# Substitutions in a minibinder against a Peronospora Mrr domain protein

Our target is the restriction endonuclease type IV Mrr domain-containing protein from Peronospora.

Target sequence: MQSLNCELQATQQSRDGGIDHQGSWTLPDLEVEVVTQCKNESKPVGVHYVREFYGVLGFFPPNTVGLFASASGYSLYAQRFFLRTTHPAILCTVDVVSGRLTSFLLNDCVQALLPKLSVGSLFVNQEHALVLTYGDKILG

Starting minibinder: LSEDYRIALRLLRQLLDDGYVRLKDIRVVAAYREGKYYVVEVYLKSGEVIVFIFDKNENLIRKFKKN

The two are predicted to dock like this:
């Protein structure tokens, strides 16, 4: 099983424009291609970055999952746009110091493609973290 | 800090892989250090709380129900 957390940690070294990563998730019942873009800035990601990422996803097969990772979250407008997108995708937020996943947004397409995909909670030293899960397995 | 998060995930994966708990039964997991030990408290949807204690080498050394 591919480690989502390891991939996010490796891409955090990028600044401005991010680094695209292509990889795969080996799940218990299928293998899924993943294209990742990261934004490590102090401000929430605006809608233009999410729109641009969605445009890029159009060049990939419809069973490829887009993963956007932000250090500072997403504006409300970016979130609203994302939820209407029609390519399987996930927005997440990573605390760059700890590596904790602090938010996830899943659009309808990714939930339809991967119906066992879900988000769980974990508290570490009283700090809340999210984990991405597939059925009975932790991703990442 | 960041190491504690990674340790907590490894310990939880160990509990799942070894069959001590199942994700579908878990309401929430709380992990923390107690002295030289790592503690993972699993709050089940049933209302049961199972406490798992690991030594510094991440070996499970004790398990008990809190309630």
């Amino acid at each position: 099983m591919q480690s989502l957390n390891c991939e996010l940690q490796a891409t955090q070294q990028s600044r401005d424009g991010g680094i695209d990563h292509q990889g795969s998730w080996t799940l218990p019942d299928l293998e899924v291609e993943v294209v990742t873009q990261c934004k490590n800035e102090s401000k929430p990601v605006g809608v233009h970055y999410v729109r641009e990422f969605y445009g890029v996803l159009g060049f990939f097969p419809p069973n490829t999952v887009g993963l956007f990772a932000s250090a500072s979250g997403y504006s409300l407008y970016a979130q609203r746009f994302f939820l209407r997108t029609t390519h399987p995708a996930i927005l997440c937020t990573v605390d760059v110091v700890s590596g904790r996943l602090t938010s996830f947004l899943l659009n309808d397409c990714v939930q339809a493609l991967l119906p066992k995909l879900s988000v769980g909670s974990l508290f570490v030293n009283q700090e809340h973290a999210l984990v991405l899960t597939y059925g009975d397995k932790i991703l990442g | 800090l960041s190491e504690d998060y990674r340790i907590a995930l490894r310990l939880l994966r160990q509990l799942l892989d070894d069959g001590y708990v199942r994700l579908k039964d878990i309401r929430v997991v709380a992990a923390y250090r107690e002295g030289k030990y790592y503690v993972v408290e699993v709050y089940l949807k049933s209302g049961e709380v199972i406490v798992f204690i690991f030594d510094k080498n991440e070996n499970l050394i004790r398990k008990f129900k809190k309630n």

Every structure here is computed, and every effect on binding is judged from those modelled interfaces rather than measured.

## Trial 1: Arg27Gln

We begin in the binder's first strand, where Arg27 has no lasting contact with the target. If Arg27Gln is tested, it should come out level with the starting design. Glutamine finds no partner either, so the start remains our reference, the best design so far.

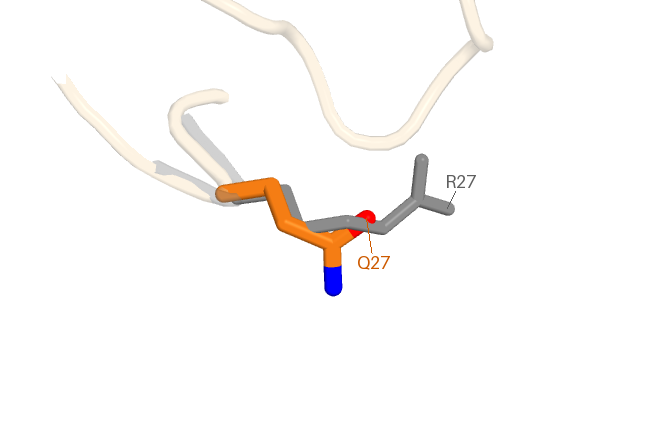
Arg27Gln, with the old side chain gray and the new one orange; target residues, blue in these close-ups, are too distant to appear here. Each close-up shows one of several predicted models, with close polar atoms joined by dashes; some don't hold up in repeat predictions, and the text doesn't count them.

## Trial 2: Asp18Glu and Tyr32Phe

Asp18, in the binder's first helix, makes no stable contact, while Tyr32, in its first strand, grazes target Asn125. Relative to the reference, the pair seems to leave predicted complex formation unaffected. Both new residues behave like the old ones, and despite some added packing elsewhere, neither is kept.

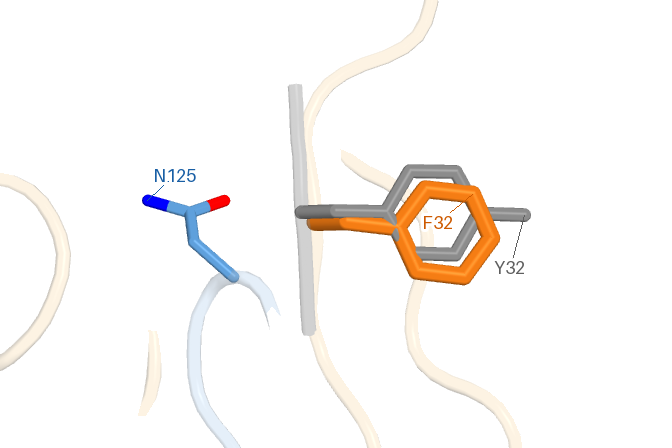
Tyr32Phe beside target Asn125.

## Trial 3: Leu23Gly and Arg27Gln

Now Arg27Gln returns with a substitution at binder Leu23, a loop residue resting against target Thr133, Asp136 and Lys137. For this variant, binding is predicted to improve, and it becomes the reference.

The binder shifts its pose. The Gly23 backbone hydrogen-bonds to target Asp136, and binder Gln27 and Val29 both gain backbone bonds with target Ser121. Since Arg27Gln alone changed little, I infer that the small, flexible glycine lets the strands pair further, though it may need the glutamine alongside.

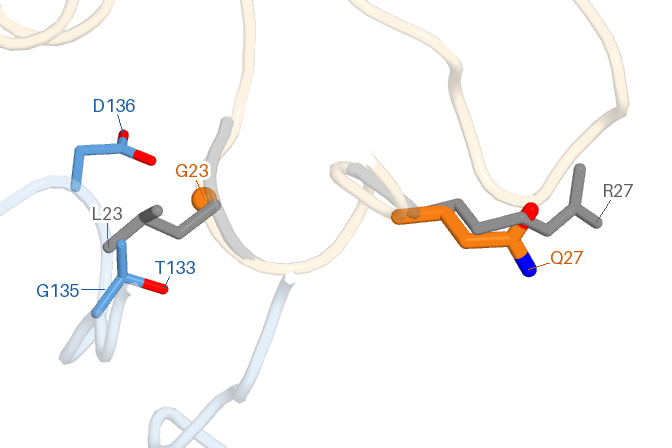
Leu23Gly and Arg27Gln, with the old binder laid onto the new pose, near target Thr133, Gly135 and Asp136.

## Trial 4: Asp18Glu

Next we take Asp18Glu alone, at a helix position with no target partner. The binder is expected to bind as before. The longer side chain keeps its charge and still engages nothing, so the reference stands.

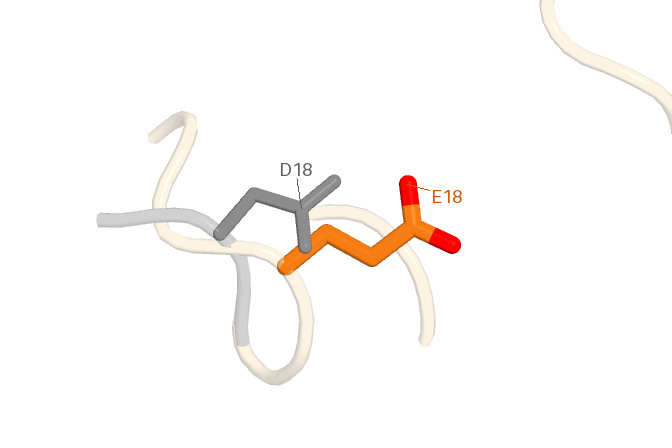
Asp18Glu, with no target residue close enough to draw.

## Trial 5: Ala30Glu and Glu48Lys

Binder Ala30, in the first strand, brushes target Phe123; Glu48, in the third, lies outside the interface. If tested, this pair should finish even with the reference. Neither new charge finds a partner on the target, and we keep neither.

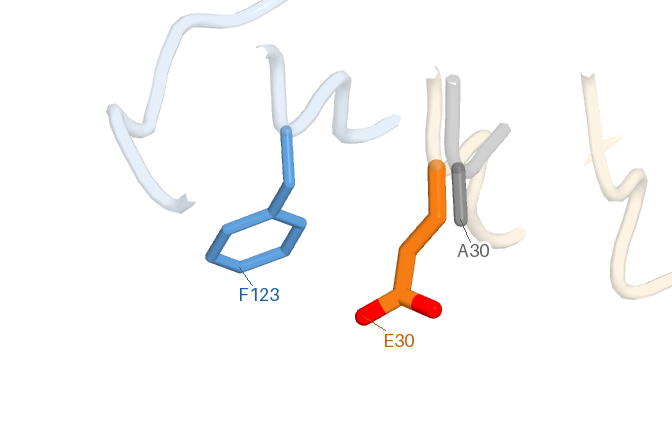
Ala30Glu beside target Phe123.

## Trial 6: Ile61Val

Ile61 sits in the binder's fourth strand without engaging the target. Shortening it to valine seems to leave modelled complex formation unchanged. Valine is equally uninvolved, and we move on without it.

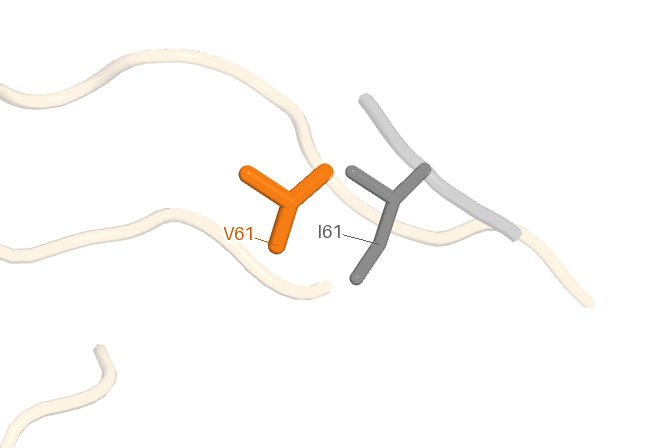
Ile61Val, with no target residue within drawing distance.

## Trial 7: Tyr5Val and Val29Glu

Tyr5, in the binder's first helix, lies against target Arg100, Leu122, Val124 and Ala129. Binder Val29 also touches target Leu122, while its backbone pairs with target Ser121 and Phe123. For this variant, predicted binding deteriorates sharply, and we discard it.

No reliable pose emerges, so we have no new contacts to read. Shrinking one side chain and putting a charge beside a leucine could each spoil hydrophobic packing, and we cannot separate the two.

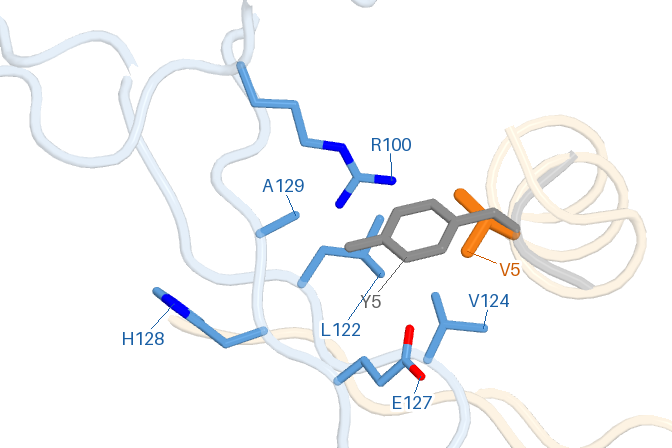
Tyr5Val, laid onto the earlier design's pose, among target Arg100, Leu122, Val124 and Ala129.

## Trial 8: Tyr5Glu and Gly23Leu

Here the same tyrosine becomes glutamate, and binder Gly23, bonded to target Asp136, reverts to leucine. The binder is now predicted to bind less readily, so the reference holds.

Glu5 forms a salt bridge with target Arg100 and still touches Val124, but gives up Leu122 and Ala129. Leu23 regains its old contacts, while binder Gln27 loses its bond to target Ser121. Either loss might outweigh the salt bridge.

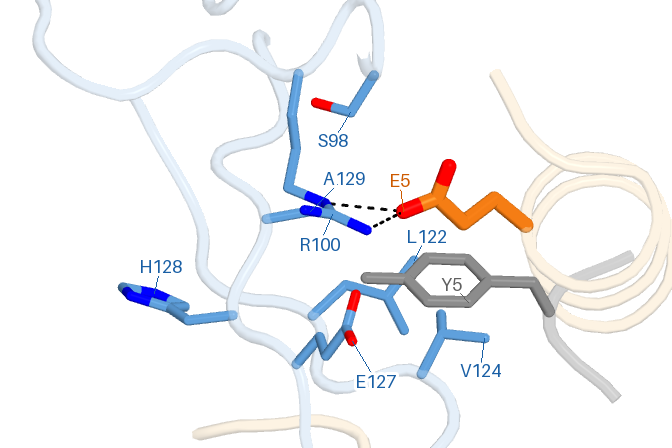
Tyr5Glu among target residues including Arg100, Leu122, Val124 and Ala129.

## Trial 9: Val29Tyr

What about changing only binder Val29, which pairs with the target strand and leans on its Leu122? If Val29Tyr is tested, it should fall behind the reference. Tyrosine preserves those contacts, but binder Tyr5 loses target Ala129. Perhaps the larger ring disturbs nearby packing. Valine stays.

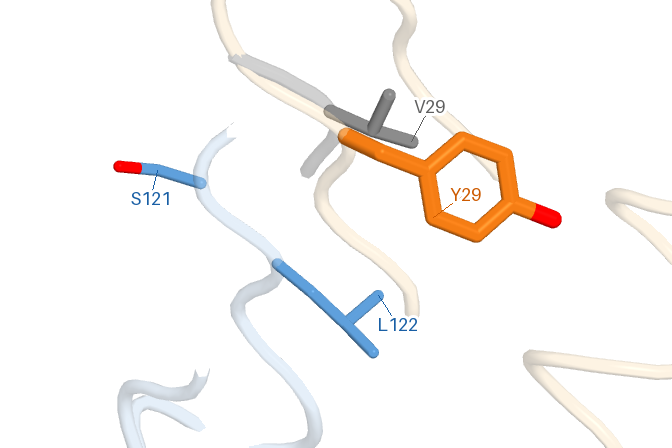
Val29Tyr beside target Ser121 and Leu122.

## Trial 10: Leu9Phe and Ala31Glu

Leu9, in the binder's first helix, contacts target Leu122, and Ala31, in its first strand, makes backbone bonds with target Phe123 and Asn125. Relative to the reference, the pair seems to strongly disfavor predicted complex formation, and is dropped. The binder cannot be placed with confidence. Crowding by the ring, a charge near hydrophobic residues, or both could be responsible.

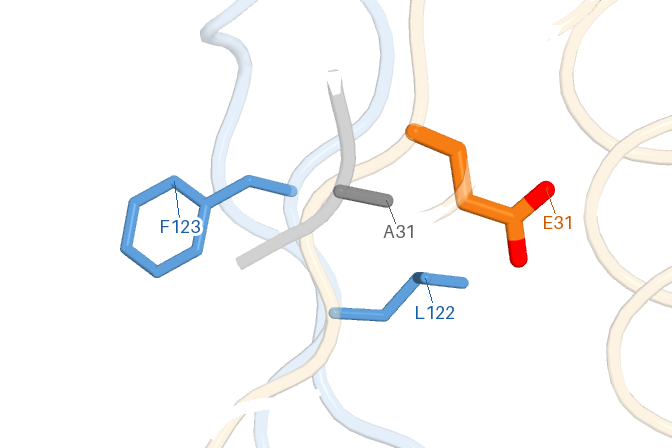
Ala31Glu beside target Leu122 and Phe123.

## Trial 11: Leu16Phe and Tyr32Phe

Further along that helix, Leu16 meets target Ile138; binder Tyr32, remember, only grazes target Asn125. For this variant, binding is expected to weaken, so neither substitution stays.

Phe16 reaches target Thr133 and Asp136 as well as Ile138, yet binder Tyr5 loses target Val124, and binder Gln27 its backbone bond. Tyr32Phe looked harmless earlier, so I suspect the bulk at position 16.

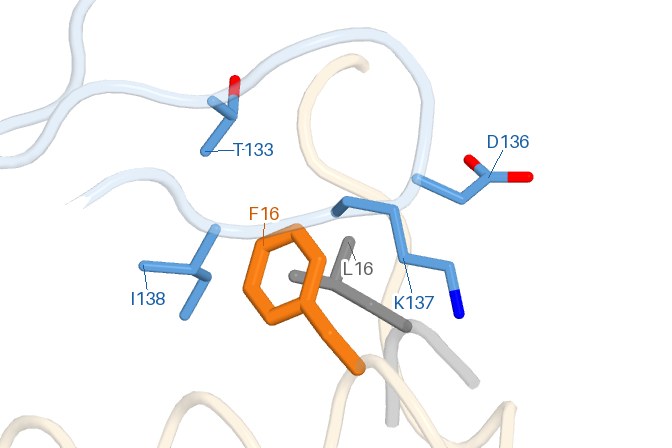
Leu16Phe with target Thr133, Asp136, Lys137 and Ile138.

## Trial 12: Leu16Lys

That same leucine against target Ile138 now becomes lysine. The binder is predicted to bind far less readily. Lysine still reaches Ile138, but the same Tyr5 and Gln27 contacts disappear, despite gains elsewhere. Burying a charge is probably costly at a spot that suits a medium-sized hydrophobic residue. We retain leucine.

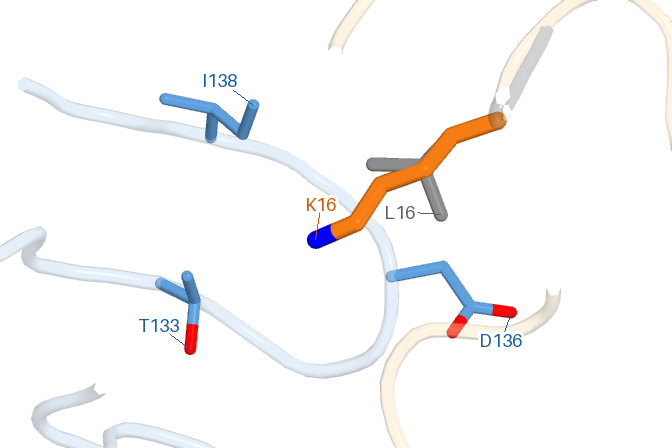
Leu16Lys, with the old binder laid onto the new pose, near target Thr133, Asp136 and Ile138.

## Trial 13: Ala31Ile and Arg33Glu

Binder Ala31 pairs with target Phe123 and Asn125, and Arg33, on the same binder strand, skims that asparagine. If tested, these substitutions should tie with the reference. Ile31 keeps the backbone bonds and adds packing against target Leu122, while Glu33 stays peripheral. The extra contact brings no evident net gain, and neither is kept.

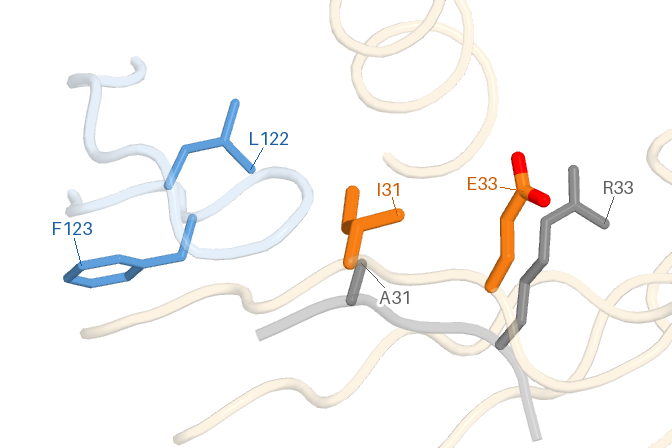
Ala31Ile and Arg33Glu with target Leu122 and Phe123.

## Trial 14: Lys24Ser

Lys24, in the binder's loop, only lightly contacts target Ser118, Thr133 and Gly135. Relative to the reference, serine seems to disfavor modelled complex formation, so lysine stays. Ser24 no longer reaches target Thr133, and binder Tyr5 loses target Val124 and Ala129. The faint local contacts do not really explain this result.

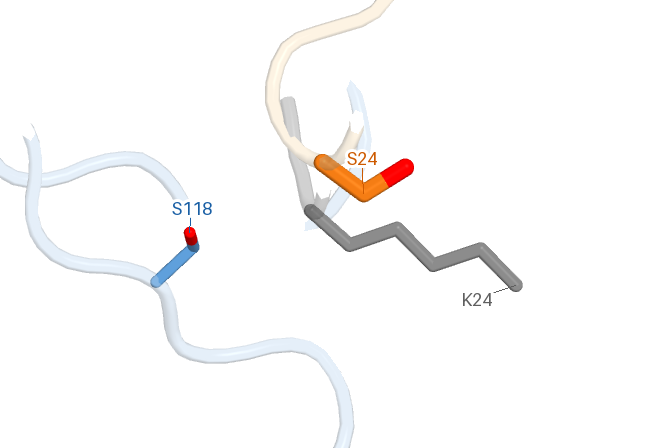
Lys24Ser beside target Ser118.

## Trial 15: Tyr5Met

We return to binder Tyr5, on target Arg100, Leu122, Val124 and Ala129. For the Tyr5Met variant, computed binding improves, giving us a new reference.

Methionine leaves target Arg100, keeps the other partners and adds Glu127 and His128. Binder Ser2 now hydrogen-bonds to target Glu127, binder Ala8 trades target Val124 for Leu122, and binder Leu12 gains target Val131, although binder Ala31 loses its bond to target Asn125. A flexible hydrophobic chain plausibly fits this surface more closely than a rigid ring.

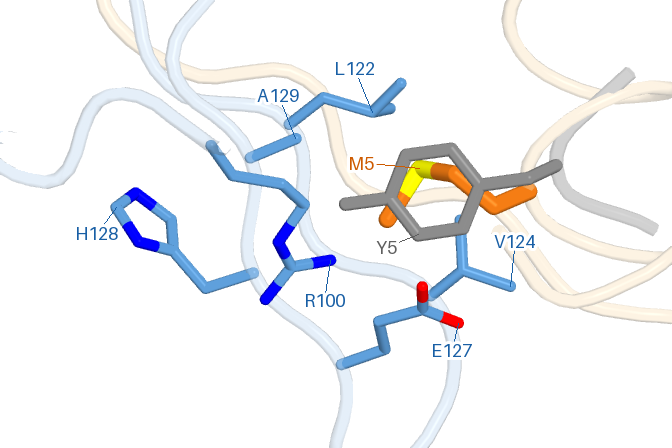
Tyr5Met among target Arg100, Leu122, Val124, Glu127, His128 and Ala129.

## Trial 16: Arg13Lys and Ala31Leu

Arg13, in the binder's first helix, brushes target Ile138 and Gly140, and binder Ala31 pairs with target Phe123. With both substitutions, the binder is expected to bind much as before. Lys13 remains marginal, while Leu31 keeps the backbone bond and reaches target Val124. Binder Arg22 gains a salt bridge with target Asp136, but binder Leu12 loses target Val131. These changes may cancel, and the reference stands.

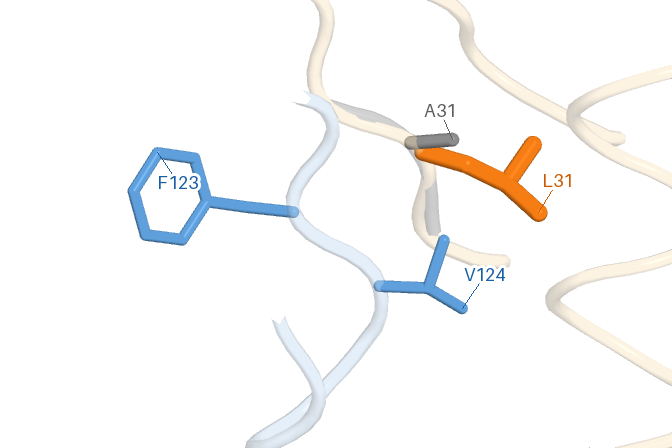
Ala31Leu beside target Phe123 and Val124.

## Trial 17: Ala30Glu

Binder Ala30, just touching target Phe123, now changes alone. If Ala30Glu is tested, it should come out level with the reference. Glutamate makes the same glancing contact, probably leaving its charge in solvent, and is not kept.

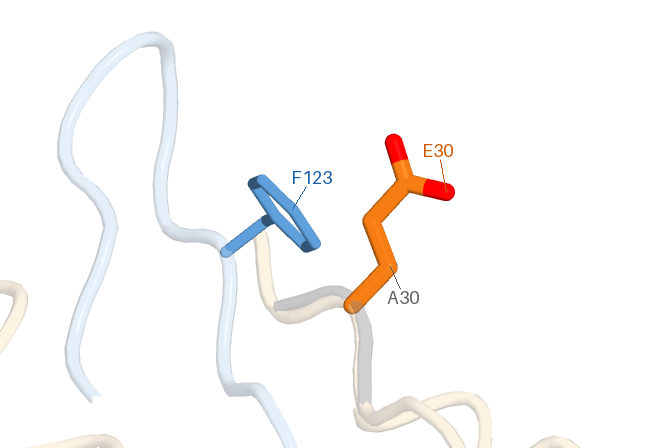
Ala30Glu next to target Phe123.

## Leu23Gly, Arg27Gln and Tyr5Met together

The best design overall carries these three substitutions. Its interface is confidently modelled, and it is predicted to do far better than the start.

Final sequence: LSEDMRIALRLLRQLLDDGYVRGKDIQVVAAYREGKYYVVEVYLKSGEVIVFIFDKNENLIRKFKKN

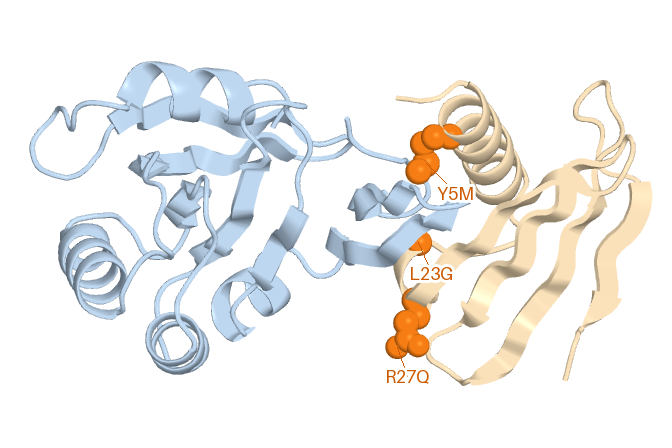
The final complex, with the target pale blue, the binder pale orange and the side chains that differ from the start as orange spheres.

So what does this target want? The predictions favor a binder strand whose backbone, at positions 27, 29 and 31, pairs with target Ser121 and Phe123, with glycine at 23 in the preceding loop. Compact valine suits position 29, beside binder Val28 on target Phe123, while position 31 appears to tolerate larger aliphatic residues.

They also favor a hydrophobic helix face: Met5, Ala8 and Leu9 around target Leu122, and Leu12 and Leu16 on target Ile138. They argue against lysine, and probably phenylalanine, at 16, tyrosine at 29 and serine at 24. Glutamate at 5, 29 or 31, valine at 5 and phenylalanine at 9 are suspect too, though each appears only alongside another substitution. The changes tried at peripheral binder positions such as 18, 30 and 61 offer no predicted benefit.